The binder covers a largely helical surface of an HTH arsR-type domain-containing protein, where aromatic and aliphatic side chains are interspersed with polar and charged ones. It is a 70-residue minibinder that meets this surface mainly through its first and third helices.

Target sequence: MAGDTPETDADERVFKALASSTRRRILDTLAASSRTTGELCAAFPDLDRTTVLQHLRVLERADLVTGRRVGRERHLSLAPLPIKRIHDRWIASYTRAAVDLLDRLDS

Starting binder sequence: SNISEEDRRFMLKISRMLLRLMKFLKSIVPDPIFEEYIKEFERYVKEDNFLKAAKVANKFFKKWLEKISQ

Backbone model:
């Protein structure tokens, strides 16, 4: 039965992060290539730098974006691992239930 | 030997969660193939063909992961 678990909390962070069209646009940009923080801010000229950084912070807390320091610059990349973890877990449960359902129909 | 309503409600709940994720992911890496997979998924769910729906969702996520690795 569903309850509060660390996996549920992590899933909620991912879905909350993905719910913003602005954050999905940021992820689109990073899916095409990694970017420095400055390059990312420049890609969204209609947003304040502070607003972009706040979105970035939400994405990093969800582990959807990772940063690496290279010299004086911070390079940002889309990290698909949380999405893969959600997919793998949900599809395993879904498929198992679907097979169980077919077995009951084919008795 | 009909599907129990409890079992069907469970499958539909997970189906809606999977669909919402797929729609978010489509908006991140736009490609017409993702819309095709979403339509197939929706069709199989309407038909209560949950095993085929699962296979389509897997195709979606595999392709999506491939696209972001390029």
């Amino acid at each position: 039965m569903a309850g509060d678990t660390p996996e549920t909390d992590a899933d909620e962070r991912v879905f909350k992060a993905l719910a913003s069209s602005t954050r999905r646009r940021i992820l689109d940009t990073l899916a095409a290539s990694s970017r420095t923080t400055g390059e990312l801010c420049a890609a969204f000229p209609d947003l304040d730098r502070t607003t972009v950084l706040q979105h970035l912070r939400v994405l990093e807390r969800a582990d959807l974006v990772t940063g690496r320091r290279v010299g004086r610059e911070r390079h940002l990349s889309l990290a698909p691992l949380p999405i893969k973890r959600i997919h793998d877990r949900w599809i395993a449960s879904y498929t198992r239930a679907a097979v169980d359902l077919l077995d009951r129909l084919d008795s | 030997s009909n599907i129990s309503e409890e079992d069907r409600r469970f499958m539909l709940k997970i189906s809606r969660m999977l669909l919402r994720l797929m729609k978010f992911l489509k908006s991140i890496v736009p490609d017409p193939i993702f819309e095709e997979y979403i339509k197939e998924f929706e069709r199989y769910v309407k038909e209560d063909n949950f095993l085929k729906a699962a296979k389509v969702a897997n195709k979606f996520f595999k392709k999506w992961l491939e696209k972001i690795s390029q």

All structures and binding outcomes here come from computation, not from measurement. Each variant is compared with the reference, the best design so far, which is initially the starting binder.

## Phe50 to Leu

Q: Is it correct to say that mutating binder Phe50 to Leu improves on the reference?

A: Incorrect; predicted binding is far weaker. From helix 3, the phenylalanine rests against target Tyr94 and Leu101. With leucine, the binder cannot be placed reliably on the target, which suggests that a smaller hydrophobic group cannot stand in for the ring.

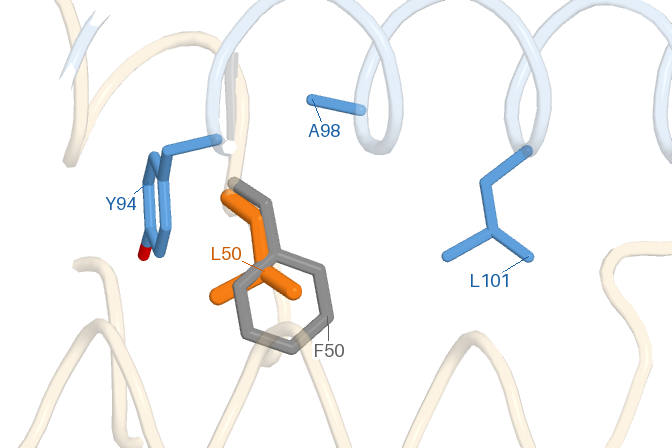
Phe50 to Leu is laid onto the reference pose, with the old side chain gray, the new one orange, and target Tyr94, Ala98 and Leu101 blue. Each close-up shows one of several predicted models, with close polar atoms joined by dashes; the text counts only contacts that most of the models share.

## Ala53 to Ile

Q: Should mutating binder Ala53 to Ile be avoided?

A: Yes, predicted binding drops. Both side chains touch target Tyr94 from helix 3, so the added bulk finds no new partner. A branched residue may crowd a space that suits a methyl group.

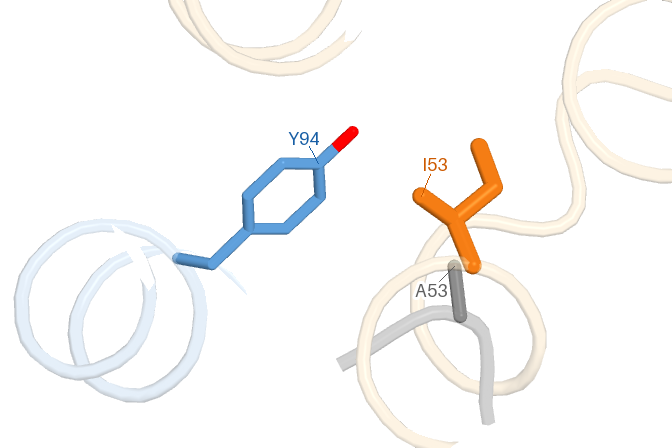
Ala53 to Ile is shown beside target Tyr94.

## Ser15 to Phe

Q: What consequence does mutating binder Ser15 to Phe have?

A: Modelled binding becomes much weaker. This helix 1 serine lies against target Tyr94 and hydrogen bonds to it, whereas the variant has no dependable pose. Phenylalanine lacks the hydroxyl and needs much more room, and either difference could be responsible.

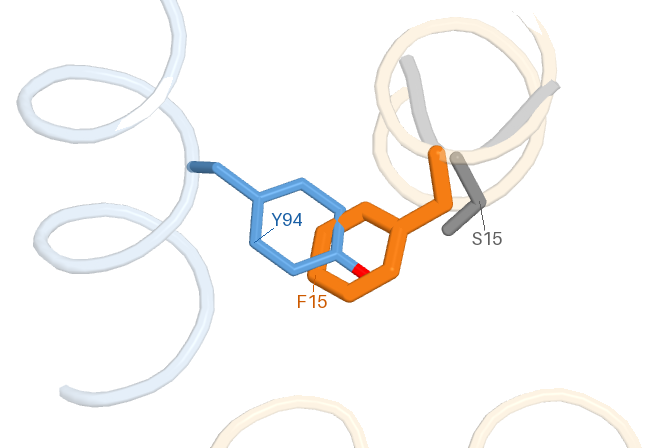
Ser15 to Phe is overlaid on the reference pose near target Tyr94.

## Asn58 to Gln

Q: What is the net effect of changing binder Asn58 to Gln?

A: A large net loss in predicted binding. The helix 3 asparagine hydrogen bonds to target His87. Glutamine instead leans on target Ile91, while binder Ile68 gains contacts with target Ala31 and Leu78. One extra methylene probably carries the amide out of bonding position, and the new packing does not appear to compensate.

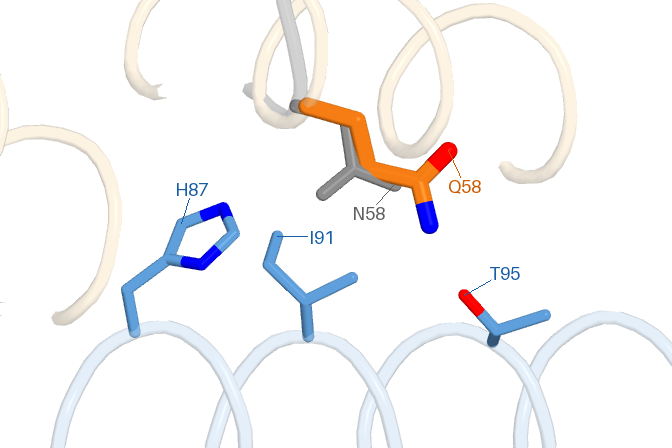
Asn58 to Gln appears with target His87, Ile91 and Thr95.

## Asp7 to Ala

Q: Would mutating Asp7 to Ala hurt the binder's grip?

A: Yes, it is expected to weaken binding greatly. Early in helix 1, the aspartate forms a salt bridge with target Arg104 and touches target Leu101. Alanine leaves the binder's placement uncertain, suggesting that the charge pair helps locate this end of the helix.

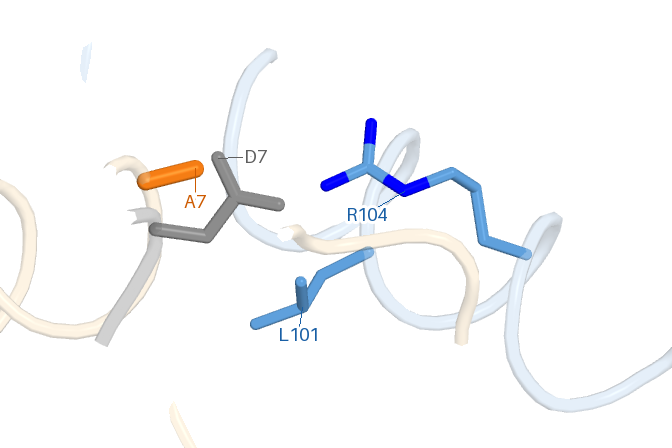
Asp7 to Ala is laid onto the reference pose beside target Leu101 and Arg104.

## Arg20 to Leu

Q: Is it correct that the binder's Arg20 to Leu variant outperforms the reference?

A: Incorrect; it is predicted to underperform by a wide margin. The helix 1 arginine only grazes target Ala19, yet leucine yields no trustworthy pose. So faint a contact does not explain the loss.

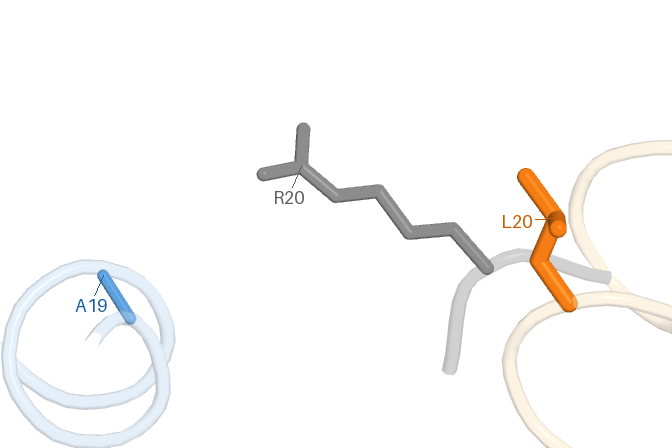
Arg20 to Leu is shown near target Ala19.

## Phe24 to Gln

Q: Should a designer avoid changing binder Phe24 to Gln?

A: Yes, computed binding falls. The ring, on helix 1, contacts target Phe15, Leu18, Ala19 and Arg24, and glutamine keeps only target Leu18. A polar amide is probably a poor match for this mostly nonpolar patch.

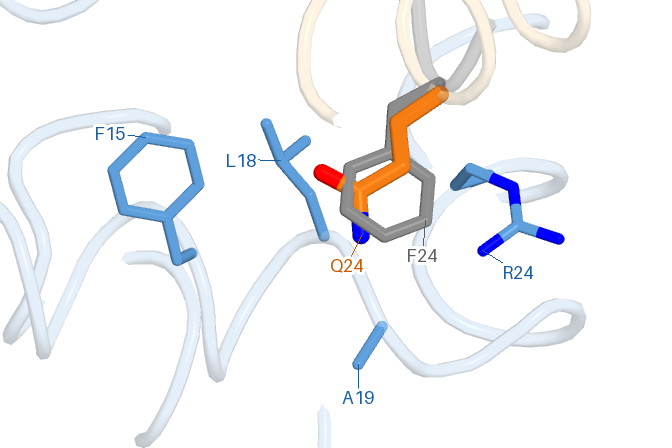
Phe24 to Gln appears among target Phe15, Leu18, Ala19 and Arg24.

## Met11 to Tyr

Q: What happens to binding on mutating binder Met11 to Tyr?

A: It is predicted to become far weaker. Methionine extends from helix 1 across target Tyr94, Ala97 and Ala98, while the tyrosine variant finds no convincing position. A flexible chain may settle against these small alanines in a way that a rigid ring cannot.

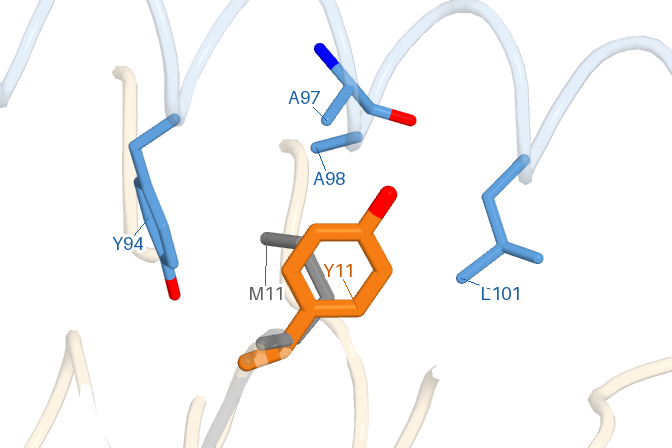
Met11 to Tyr is drawn with target Tyr94, Ala97, Ala98 and Leu101.

## Leu18 to Ile

Q: What is the net effect of mutating binder Leu18 to Ile?

A: A net gain in predicted binding, and this variant becomes the reference. The helix 1 leucine touches target Trp90, Ile91 and Tyr94, while isoleucine keeps just the two aromatic partners. Its shape may fit those rings better, though the contacts alone do not account for the gain.

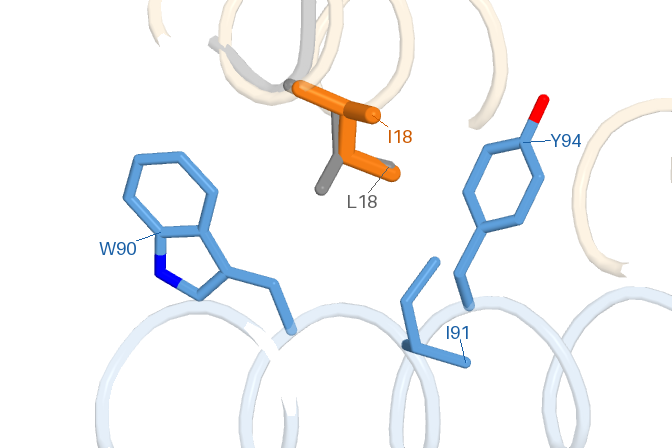
Leu18 to Ile is shown against target Trp90, Ile91 and Tyr94.

## Phe24 to Leu

Q: Would changing Phe24 to Leu loosen the binder's hold?

A: Yes, modelled binding weakens sharply. The ring's packing against target Phe15, Leu18, Ala19 and Arg24 gives way to an unreliable pose. Leucine is nonpolar, so hydrophobicity alone seems insufficient here.

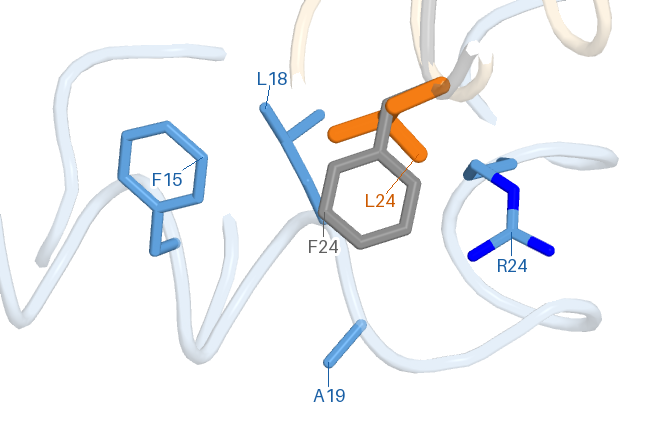
Phe24 to Leu is overlaid on the reference pose with target Phe15, Leu18, Ala19 and Arg24.

## Phe24 to Ile

Q: Is it correct to say that the binder's Phe24 to Ile variant outperforms the reference?

A: Correct; it is predicted to bind better, and Ile24 joins Ile18 in the new reference. Isoleucine keeps target Phe15 and Leu18 but gives up target Ala19 and Arg24. Since glutamine and leucine both lose ground, a nonpolar side chain branching next to the backbone may suit this patch, but the contacts do not show why it beats phenylalanine.

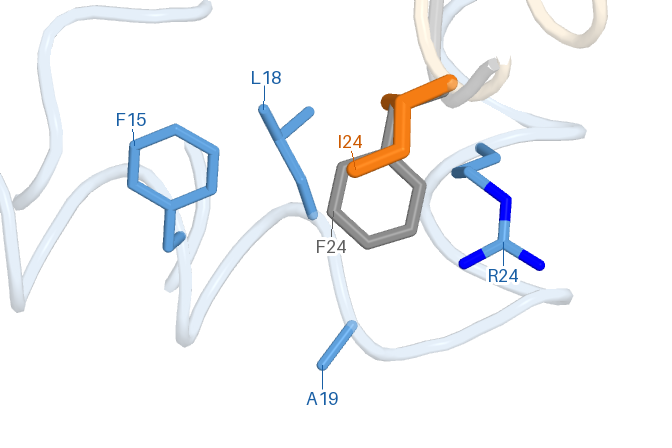
Phe24 to Ile is drawn with target Phe15, Leu18, Ala19 and Arg24.

## Phe61 to Arg

Q: Should mutating binder Phe61 to Arg be avoided?

A: Yes, predicted binding drops steeply. The helix 3 ring lies on target Ile83, Lys84 and His87. Arginine instead touches target His87, Asp88 and Ile91, forming a salt bridge with the aspartate but bringing its positive charge close to that of target Lys84.

The wider interface shifts too. Binder Leu25, Ala54 and Ala57 gain contacts, but binder Asn58 loses its hydrogen bond, and binder Ile24 and Leu65 part from target Phe15 and Pro80, respectively. Repulsion and these lost contacts plausibly outweigh the salt bridge.

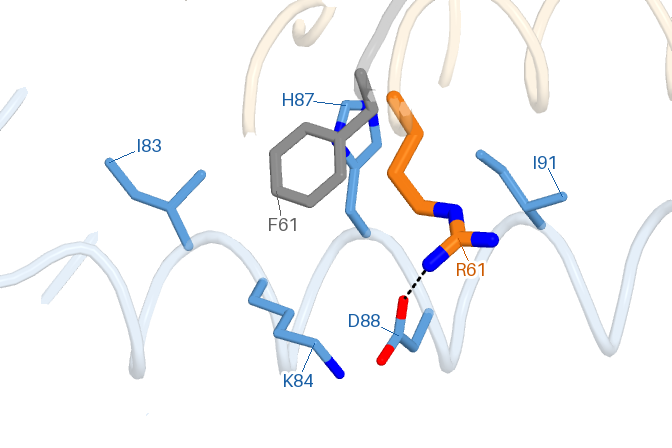
Phe61 to Arg appears with target Ile83, Lys84, His87, Asp88 and Ile91.

## Ile28 to Leu

Q: What consequence does changing binder Ile28 to Leu have?

A: Computed binding becomes much weaker. Late in helix 1, isoleucine sits against target Arg24 and Leu27, whereas leucine gives no well-defined complex. The two are isomers, so the position of the branch probably matters.

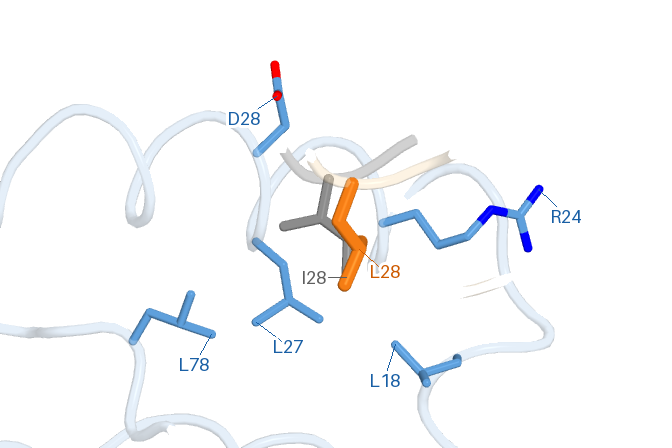
Ile28 to Leu is shown with target Leu18, Arg24, Leu27, Asp28 and Leu78.

## Ile28 to Met

Q: What is the net effect of mutating binder Ile28 to Met?

A: A large net loss in modelled binding. Methionine keeps target Leu27 but trades target Arg24 for Leu78. Binder Trp64 gains contact with target Pro80, while binder Ser27 loses its hydrogen bond to target Arg24. Together with the leucine result, this suggests that isoleucine's shape seats this end of the helix.

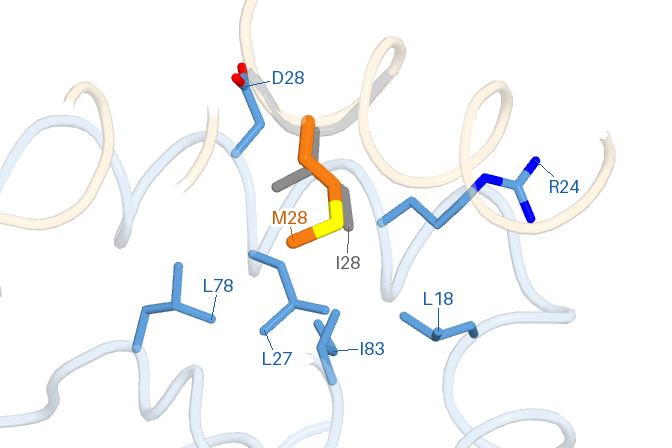
Ile28 to Met appears with target residues including Arg24, Leu27 and Leu78.

## Ile14 to Pro

Q: Would mutating Ile14 to Pro hurt the binder's grip?

A: No, it is predicted to improve it, and the mutation is carried into the reference. Both residues touch target Tyr94 from helix 1, so the contacts leave the gain unexplained. Proline usually disrupts helices, and a small bend might help here, but that is conjecture.

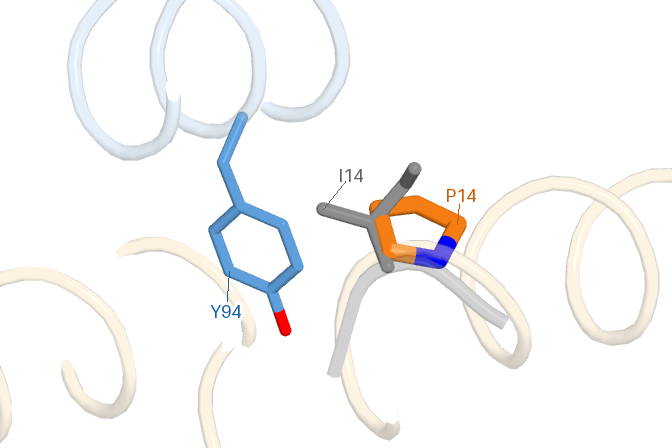
Ile14 to Pro is shown beside target Tyr94.

## Ala53 to Met

Q: Is it correct that changing binder Ala53 to Met improves on the reference?

A: Incorrect; predicted binding is far worse. Alanine now only brushes target Tyr94, and methionine packs against it. Binder Phe10, Met17 and Leu21 gain contacts, but binder Asp7, Met11 and Pro14 lose their packing with target Leu101, Ala98 and Tyr94, respectively. As with isoleucine, bulk here seems to disturb the fit around the tyrosine.

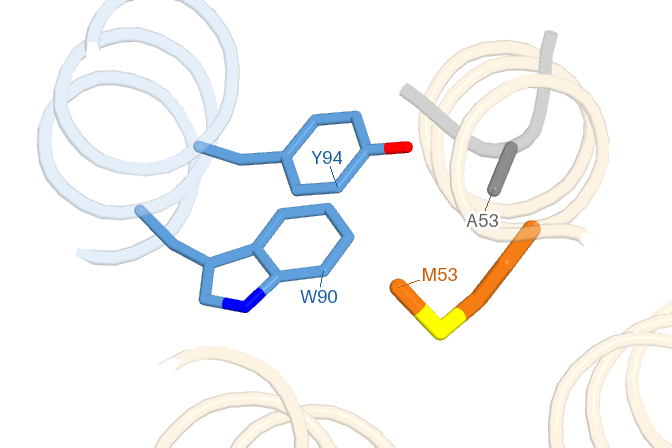
Ala53 to Met is drawn with target Trp90 and Tyr94.

## What the predictions favor

The best design combines Leu18 to Ile, Phe24 to Ile and Ile14 to Pro. It is predicted to bind far better than the start, and its interface is modelled with confidence.

Final binder sequence: SNISEEDRRFMLKPSRMILRLMKILKSIVPDPIFEEYIKEFERYVKEDNFLKAAKVANKFFKKWLEKISQ

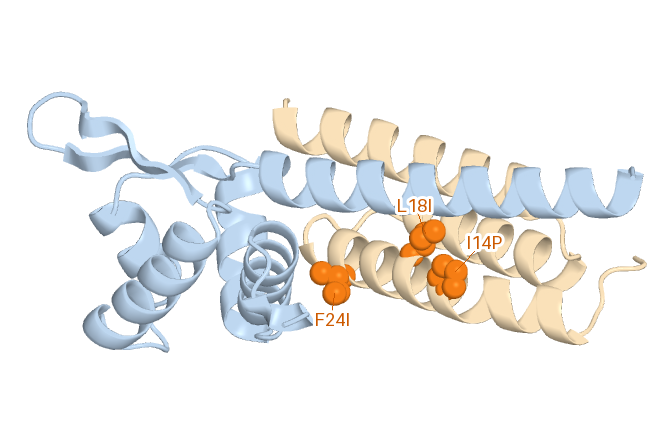
The final complex shows the target in pale blue and the binder in pale orange, with side chains that differ from the start as orange spheres.

The predictions favor a close, mostly nonpolar fit around target Tyr94. The binder supplies this with flexible Met11, compact Pro14, aromatic Phe50 and small Ala53 and Ala54, along with Ile18, which in the final complex also touches target Trp90 and Ile91. Further along, isoleucine is preferred at binder position 24, against target Phe15 and Leu18, and at 28, against target Arg24 and Leu27. The ring of binder Phe61 covers target Ile83, Lys84 and His87.

The favored polar links join binder Asp7 to target Arg104, binder Ser15 to target Tyr94, and binder Asn58 to target His87. Binder Ser27 also hydrogen bonds to target Arg24, though no variant tests it alone. Binder Arg20, which ends up against target Phe15, is worth keeping.

On the binder, the predictions disfavor added bulk at 15 and 53, tyrosine at 11, alanine at 7, glutamine at 24 or 58, methionine at 28 and arginine at 61. Even leucine, seemingly a mild replacement at 24, 28 and 50, sharply lowers predicted binding, so this surface appears to select for side-chain shape as well as hydrophobicity.